Biochemist: The target is an SCP2 domain-containing protein from Heyndrickxia, possibly just one domain of it, and the binder is a nanobody.

Target sequence: MKQTIQFFLNSLARKKQLRMLLPAVPVTVLFRDGDECCLVAFSKERCVQLETGNADFELEMALRQFEQLLSRRARLGTFLKMGELRYRGTYRHFLLLESLFWLSGTPQPAPKSKAKSA

Starting nanobody: EVQLLESGGGEVQPGGSLRLSCAASGFDSDIDRMSWYRQAPGKQREWVSTIYKDGVIFYAESVKGRFTISRDNAKNTLYLQMSSLRAEDTAVYYCAARVRDPYTGGYRNYWGQGTLVTVKP

Backbone model:
């Protein structure tokens, strides 16, 4: 989880134009797959992982689905429509995350290591 | 009883410095984050800076490089070191704390009553 989310944050940082979508006041998001989780503070200044704290928004889905978002193999809204994710918080924050995942992603061929981890 | 008590406000010349403190008491749970906000006359309350329990810090663009937030976790005390003060920094400064609500699993926000900072023209 934490490595996958850090890849996401690094991709966001490389695309400076995406700063306009980020809030001035930090918003905390918890990304979860069962026992694995990652808490992030998103802001216009920077996006960083936190070790502990409460989340303004929670997003629960399988780790492989987070990886599909980052490679632009799927959209977050598709997982919502198919009942493959749960979230707690505002729909506005959901749409923010959908935009950030899509706009930060880069298409990539399927890596060999994914077949090993299934 | 949960209390946030700000202190250190006062009058200062342009370019001067002040240090604000906010003592937190009566909290049964860990304080997740602490923030400074300010409200100038006739304006809406404005976010200034936030510090998280793990030491991660954020600043509003208008104060970045001039203000330094810090926290003493052992004393549950929040500080704001203000330097290079300008007339536009004149405001009532508020301390805020966010804690985990053990009953709902969410969070609660608490506010102090504020301390006045006046930067003389």
């Amino acid at each position: 989880m934490k490595q996958t989310i850090q890849f996401f944050l690094n991709s966001l940082a490389r695309k400076k134009q995406l700063r306009m979508l980020l809030p001035a006041v930090p918003v905390t998001v918890l990304f979860r797959d069962g026992d694995e989780c990652c808490l992030v503070a998103f802001s216009k200044e920077r996006c960083v992982q936190l070790e502990t704290g409460n989340a303004d928004f929670e997003l629960e889905m399988a780790l492989r689905q987070f990886e599909q978002l980052l490679s632009r193999r799927a959209r977050l809204g598709t997982f919502l429509k198919m009942g493959e994710l749960r979230y707690r918080g505002t729909y506005r924050h959901f749409l923010l995350l959908e935009s950030l995942f899509w706009l930060s992603g880069t298409p990539q061929p399927a890596p060999k290591s994914k077949a090993k981890s299934a | 009883e949960v209390q946030l008590l700000e202190s250190g406000g006062g009058e200062v010349q342009p370019g001067g410095s002040l240090r604000l403190s906010c003592a937190a008491s009566g909290f049964d749970s860990d304080i997740d984050r602490m923030s400074w906000y300010r409200q100038a006359p006739g304006k809406q309350r404005e976010w200034v800076s936030t510090i998280y329990k793990d030491g991660v810090i954020f600043y509003a663009e208008s104060v970045k490089g001039r203000f330094t937030i810090s926290r003493d976790n052992a004393k549950n005390t929040l500080y704001l070191q203000m330097s290079s003060l300008r007339a536009e920094d004149t405001a009532v400064y508020y301390c805020a704390a966010r804690v985990r609500d053990p009953y709902t699993g969410g969070y609660r926000n608490y506010w102090g009553q504020g301390t006045l900072v006046t930067v003389k023209p």

Where is the site?

Structural biologist: It spans strands and loops, with a largely nonpolar patch around target Pro26, Ala41 and Leu50 and a polar loop carrying Asn54 and Asp56. The nanobody's CDR2 and framework Trp47 cover the patch, while CDR1 and CDR3 meet the loop. All structures and binding outcomes here are predictions, with no affinity measurements behind them. Numbering is sequential along each chain, not by an antibody scheme.

Biochemist: With the starting nanobody as the baseline, what do p.Lys53Ser and p.Phe58Gln do?

Structural biologist: They are predicted to impair binding severely, leaving no reliable pose. Binder Lys53 only grazes target Thr52, but Phe58 lies against target Pro26, Ala41, Ser43, Glu45 and Arg46, so losing that ring is the likelier cause.

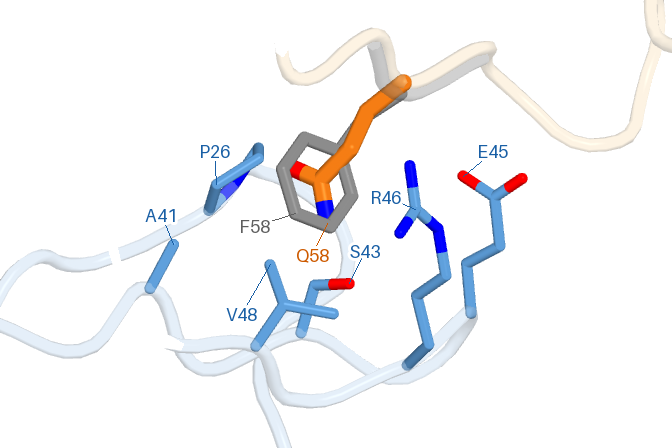
The p.Phe58Gln edit is overlaid on the baseline pose, old side chain gray, new orange, and target residues including Pro26 and Ala41 blue. The close-ups each come from a single predicted structure, whose polar contacts are dashed; the discussion ignores those that don't recur across predictions.

Biochemist: What about p.Asp32Val with p.Phe58Val?

Structural biologist: This mutant ranks far worse and cannot be placed confidently. Valine's side chain cannot reproduce binder Asp32's hydrogen bond to the target Asn54 backbone, and is probably too short to replace Phe58.

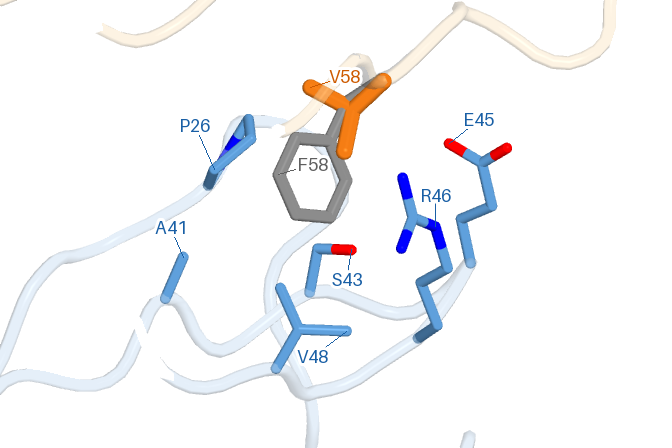
The p.Phe58Val edit is shown on the baseline pose beside target Pro26, Ala41 and Ser43.

Biochemist: And p.Asp32Asn with p.Phe58Gln?

Structural biologist: The modelled interface deteriorates, and the pose changes. Binder residue 32 leaves target Gly53 and Asn54, while Gln58 meets target Arg86 and hydrogen-bonds to the Leu85 backbone, away from the original patch.

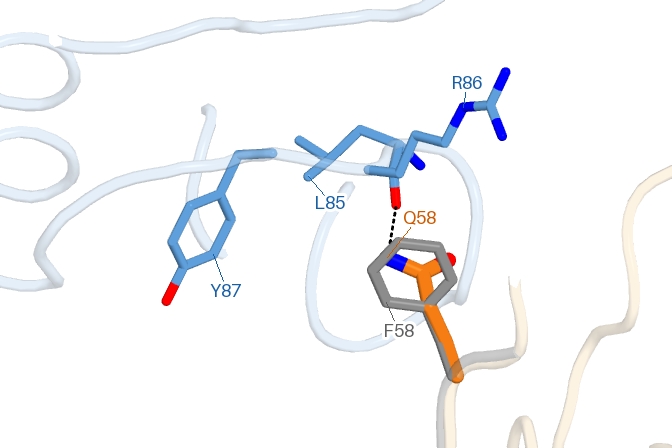
The p.Phe58Gln edit appears near target Leu85 and Arg86, with the old binder laid onto the new pose.

Biochemist: How do p.Ser29Phe and p.Lys53Pro fare?

Structural biologist: They are predicted to improve binding, and both enter the baseline. Their own contacts don't explain it: binder residue 29 still has no steady partner, and 53 still grazes target Thr52. Elsewhere, binder Asp32 and Tyr52 gain hydrogen bonds to target Asn54 and Thr28 respectively, though some packing is lost. Proline may stiffen CDR2, but neither edit can be credited alone.

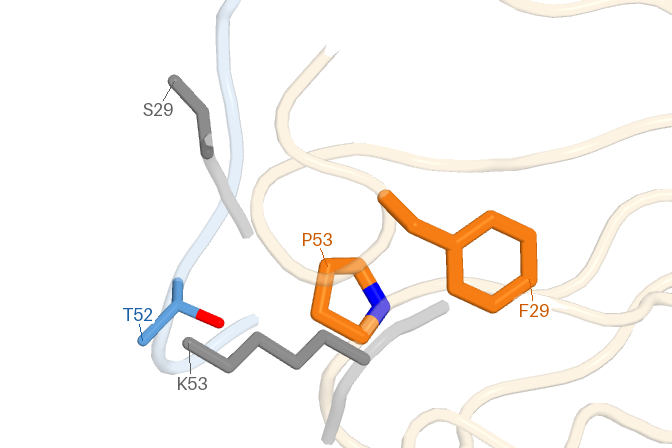
The p.Lys53Pro and p.Ser29Phe edits are shown with target Thr52.

Biochemist: On that baseline, what of p.Val56Ile and p.Phe58Asp?

Structural biologist: The mutant is a far poorer predicted binder, with no dependable pose. Isoleucine may crowd target Val48 and Leu50, where binder Val56 rests, and aspartate would put a negative charge near target Glu45.

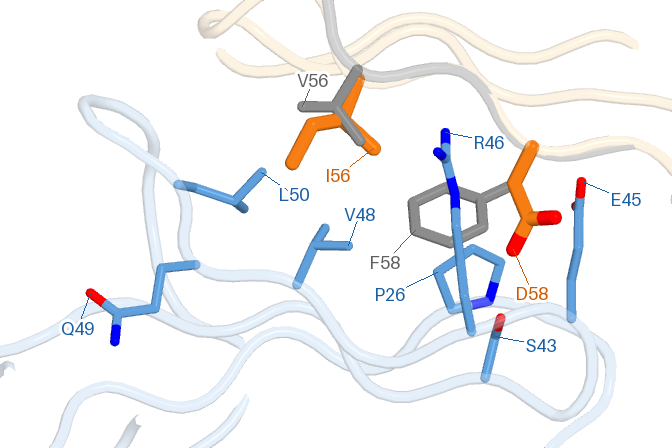
The p.Phe58Asp and p.Val56Ile edits are overlaid on the baseline pose near target Glu45, Val48 and Leu50.

Biochemist: Suppose p.Asp32Asn and p.Phe58Gln go onto this baseline?

Structural biologist: They rank far worse, and now no convincing pose emerges. The carried edits apparently cannot compensate for disturbing the contacts at both target Asn54 and the Pro26 patch.

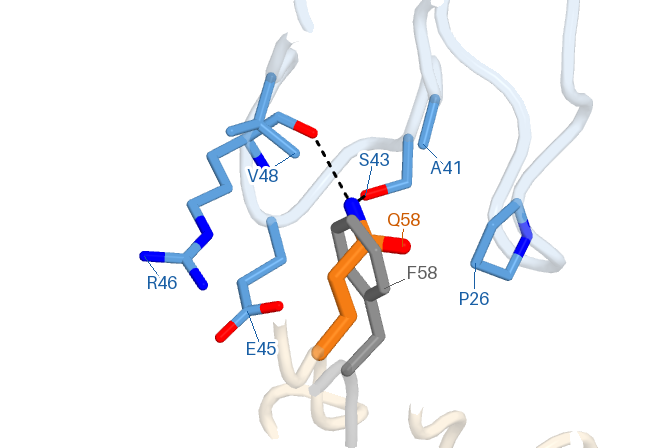
The p.Phe58Gln edit is drawn with target Pro26, Ala41 and Arg46.

Biochemist: And p.Ile31Asn with p.Phe58Gln?

Structural biologist: That mutant is predicted to bind much more weakly, and its placement is uncertain. Binder Ile31 only brushes target Gly53 and Asn54, so suspicion again falls on the missing ring.

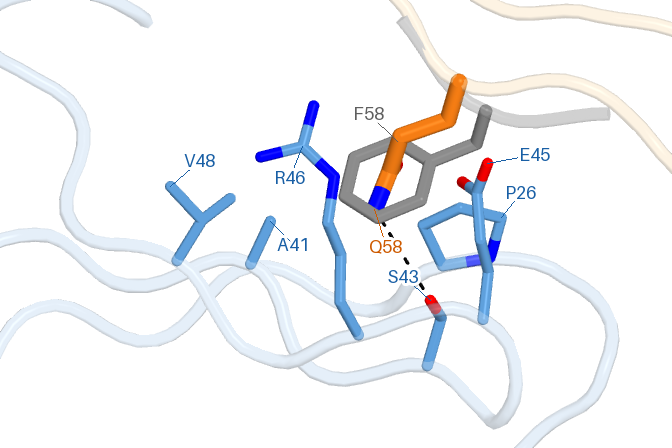
The p.Phe58Gln edit appears among target Pro26, Ser43 and Glu45.

Biochemist: What happens with p.Asp32Asn and p.Tyr52Trp?

Structural biologist: The modelled interface deteriorates sharply. Binder Asn32 still hydrogen-bonds to target Asn54, and Trp52 covers the patch, but without tyrosine's hydrogen bond to target Thr28. Binder Arg98 and Tyr107 also lose hydrogen bonds to Asn54, suggesting a loosened polar network.

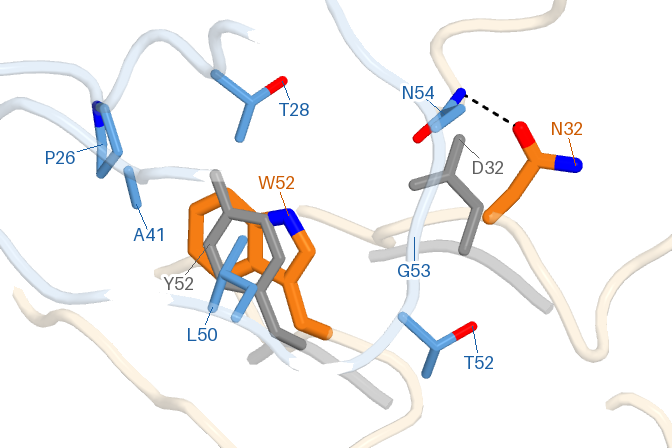
The p.Tyr52Trp and p.Asp32Asn edits are shown with target Pro26, Thr28 and Asn54.

Biochemist: How about p.Ile57Thr with p.Phe58Gln?

Structural biologist: It ranks worse. Binder residue 57 keeps its backbone hydrogen bond to target Arg46. Gln58 touches target Pro26 and hydrogen-bonds to Ser43 and the Arg46 backbone, which seemingly cannot repay the ring's broad packing. Binder Tyr52 also loses its bond to target Thr28.

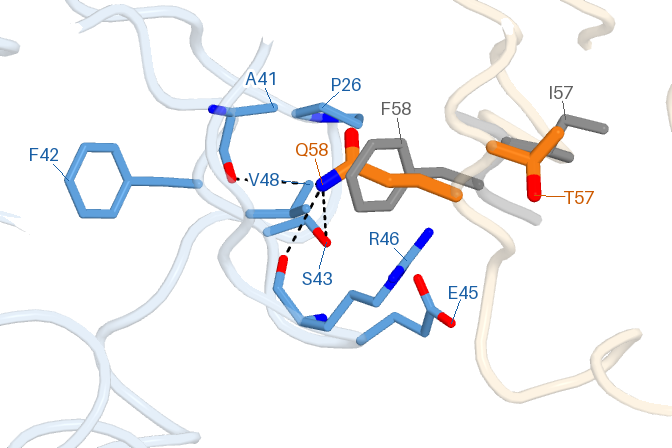
The p.Phe58Gln and p.Ile57Thr edits appear beside target Pro26, Ser43 and Arg46.

Biochemist: What do p.Tyr52Val and p.Phe58Tyr do?

Structural biologist: They are predicted to impair binding greatly, with no trustworthy pose. Valine probably cannot match binder Tyr52's reach across target Pro26, Ala41 and Leu50, and lacks a hydroxyl for Thr28. The added hydroxyl at 58 may also fit poorly, but the effects can't be separated.

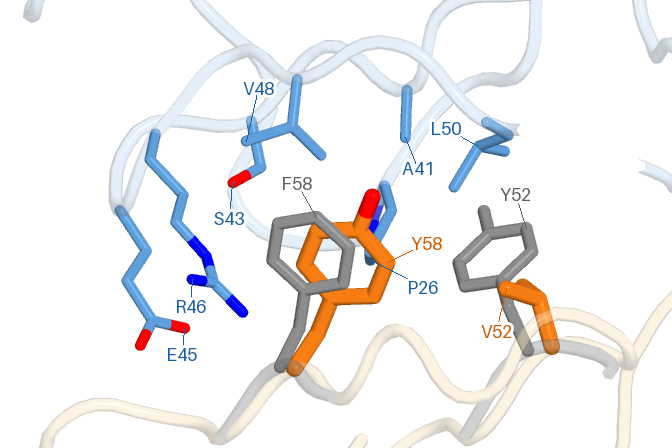
The p.Phe58Tyr and p.Tyr52Val edits are overlaid on the baseline pose near target Pro26, Ala41 and Leu50.

Biochemist: And p.Tyr59Phe with p.Gly106Ser?

Structural biologist: This mutant ranks about the same, so the baseline stays. Binder residue 59 bonds to target Glu45 through its backbone, which probably makes the hydroxyl dispensable. Residue 106 gives up only a glancing contact with target Arg88.

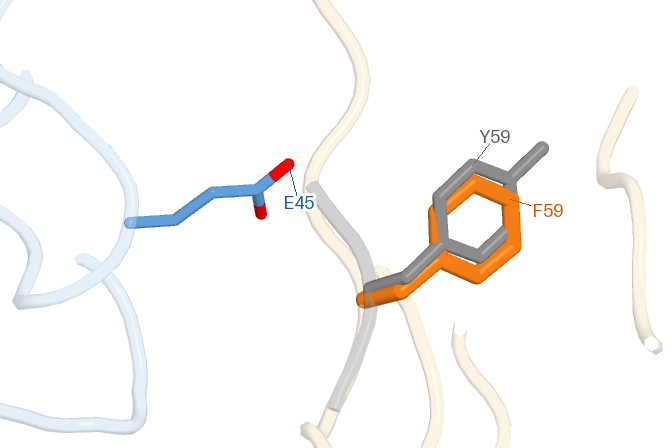
The p.Tyr59Phe edit is shown beside target Glu45.

Biochemist: How does p.Asp54Lys with p.Phe58Asn compare?

Structural biologist: It is a much poorer predicted binder, without a settled pose. In the baseline, binder Asp54 hydrogen-bonds to the target Glu51 backbone. Lysine may disrupt that, while the small, polar asparagine would leave much of Phe58's patch uncovered.

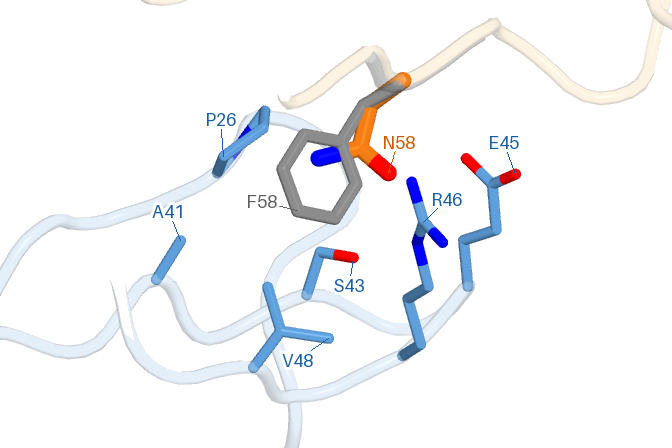
The p.Phe58Asn edit is laid onto the baseline pose among target Pro26, Ala41 and Ser43.

Biochemist: What about p.Tyr52His and p.Phe58Thr?

Structural biologist: The mutant ranks far worse, and its position on the target is unclear. Both binder residues normally press against target Pro26 and Ala41, and smaller, more polar replacements probably bury less of that surface.

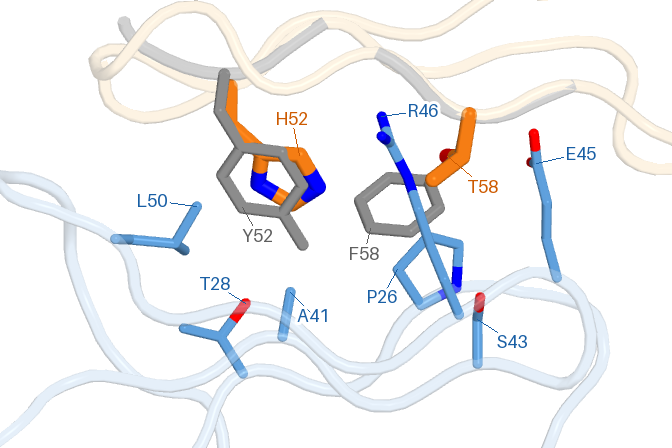
The p.Phe58Thr and p.Tyr52His edits are shown on the baseline pose with target Pro26, Thr28 and Ala41.

Biochemist: And p.Asp32Pro with p.Asp54Lys?

Structural biologist: It is predicted to bind far more weakly, with no reliable placement even though binder Phe58 remains. The two aspartates supply hydrogen bonds to target Asn54 and Glu51, so these polar anchors may matter too. Proline could also distort CDR1.

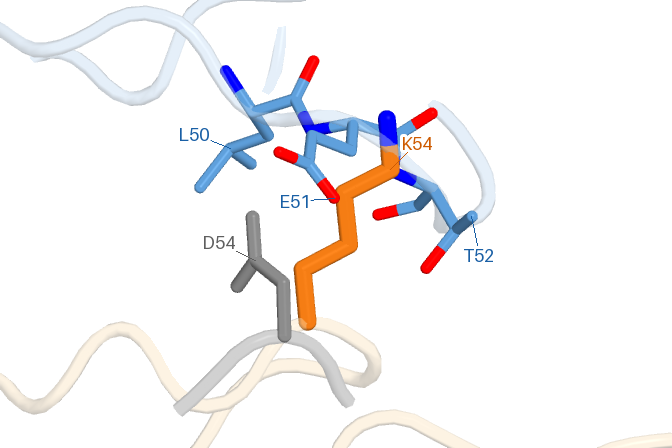
The p.Asp54Lys edit is overlaid on the baseline pose near target Leu50, Glu51 and Thr52.

Biochemist: What happens with p.Asp54His and p.Arg108Pro?

Structural biologist: The modelled interface improves, and both edits join the baseline. Binder residue 54 trades its hydrogen bond for packing against target Glu51 and Thr52. Residue 108 has no steady contact before or after, though proline might constrain CDR3. Binder Arg33 moves its hydrogen bonding from target Pro26 to Thr28 and Asn54, and binder Arg98 settles against target Asp56, while binder Tyr107 leaves Asn54. Either edit could be responsible.

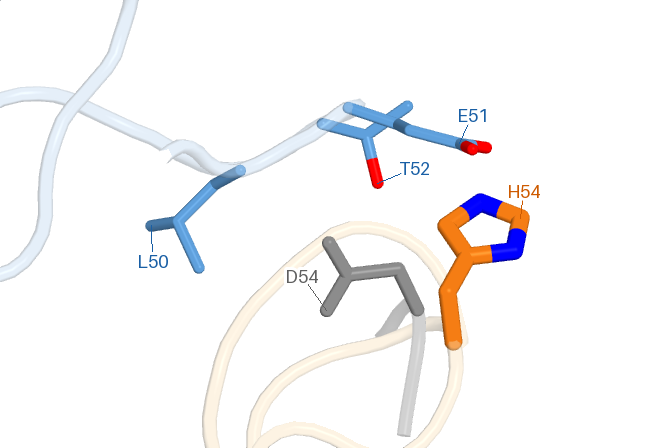
The p.Asp54His edit appears beside target Leu50, Glu51 and Thr52.

Biochemist: From there, how do p.Asp32Glu and p.Phe58Leu fare?

Structural biologist: They are predicted to impair binding severely, and no dependable pose remains. Glutamate keeps the charge but may overshoot binder Asp32's hydrogen bonds to target Asn54. Leucine is nonpolar but lacks a flat ring, so shape may count as well as chemistry.

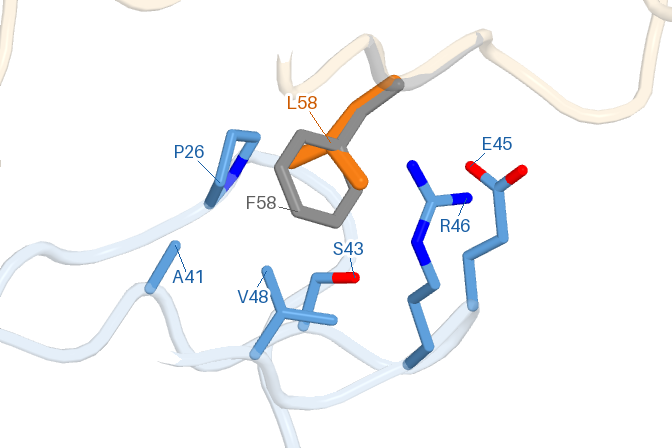
The p.Phe58Leu edit is drawn on the baseline pose with target Pro26, Ala41 and Arg46.

Biochemist: And p.Tyr52Trp with p.Phe58Gln?

Structural biologist: That mutant ranks far worse, with its pose in doubt. It removes the binder hydroxyl that serves target Thr28 along with the Phe58 ring, and a larger aromatic at 52 apparently cannot compensate.

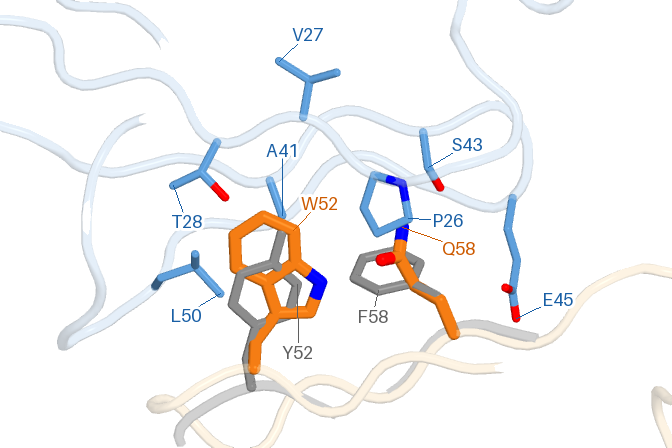
The p.Tyr52Trp and p.Phe58Gln edits are overlaid on the baseline pose near target Pro26, Thr28 and Ala41.

Biochemist: What of p.Phe58Trp and p.Gly105Asn?

Structural biologist: The modelled interface deteriorates sharply. Binder Trp58 keeps phenylalanine's partners, reaches target Val48 and hydrogen-bonds to Ser43, so its own contacts don't explain the drop. Its bulk may displace neighbours: binder Tyr52 loses target Ala41 and its bond to Thr28, and binder Thr50 leaves target Pro26. Residue 105 keeps only target His93 of its faint contacts, and losing glycine could strain CDR3.

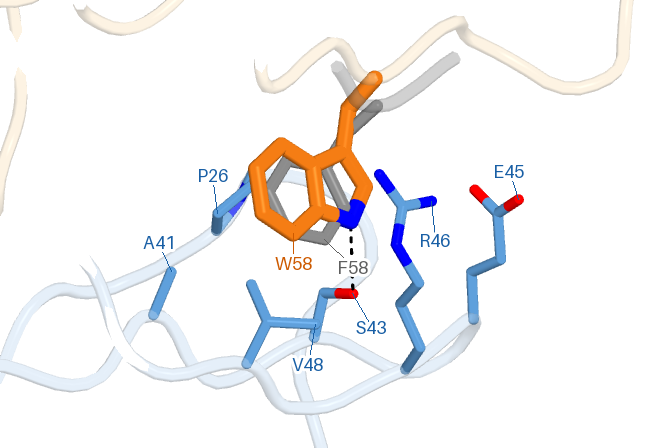
The p.Phe58Trp edit is shown among target Pro26, Ser43 and Val48.

Biochemist: How about p.Arg33Asn with p.Pro102Ile?

Structural biologist: It is a poorer predicted binder. Binder Arg33 forms a salt bridge with target Asp56 and hydrogen bonds to Thr28 and Asn54, whereas the shorter asparagine makes no steady contact. Binder residue 102 goes from brushing target Ala55 to resting on Asn54, which seems too little in return.

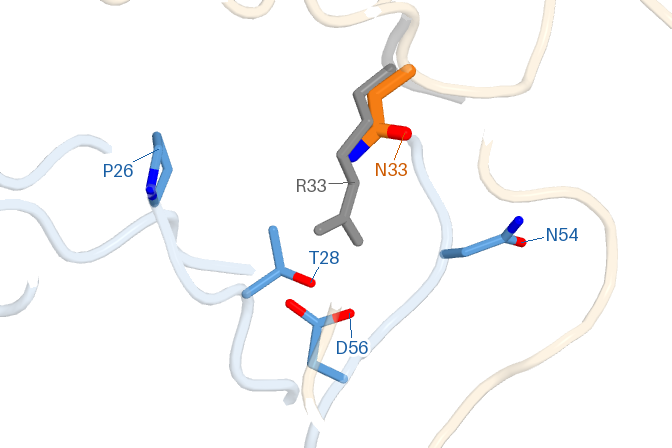
The p.Arg33Asn edit appears with target Thr28, Asn54 and Asp56.

Biochemist: Which design ranks best overall?

Structural biologist: The one carrying p.Ser29Phe, p.Lys53Pro, p.Asp54His and p.Arg108Pro. It ranks far better than the start, with a confidently predicted interface.

Final nanobody: EVQLLESGGGEVQPGGSLRLSCAASGFDFDIDRMSWYRQAPGKQREWVSTIYPHGVIFYAESVKGRFTISRDNAKNTLYLQMSSLRAEDTAVYYCAARVRDPYTGGYPNYWGQGTLVTVKP

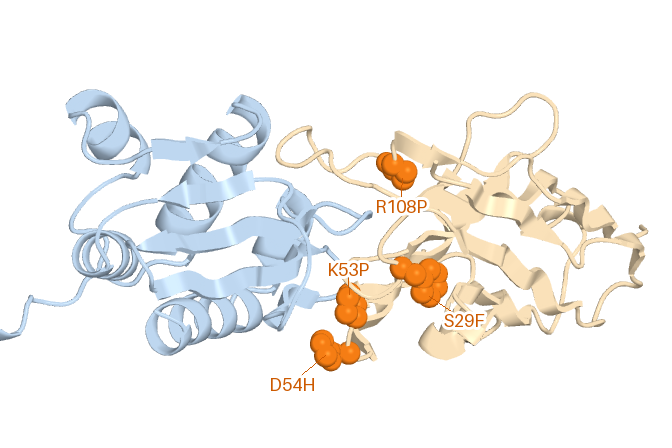
The whole final complex is shown with the target pale blue, the binder pale orange and side chains that differ from the start as orange spheres.

Biochemist: So what does this target want from a binder?

Structural biologist: The predictions favor well-fitted aromatics around target Pro26: binder Phe58, Tyr52 with its hydroxyl on target Thr28, and the unvaried Trp47. At the polar loop, they favor binder Asp32 bonding to target Asn54, the long, positive Arg33 and Arg98 pairing with target Asp56, and binder His54 against target Glu51 and Thr52. Binder Tyr103 extends the final interface to target Ala55, Phe57, Glu58 and Arg88, while binder residues 57 and 59 contribute through their backbones.

They disfavor replacing binder Phe58, Tyr52 or Asp32, even conservatively, as well as shortening Arg33 or placing lysine at 54. Every mutant doing so ranks worse, although the edits always come in pairs, so each position's share is an inference.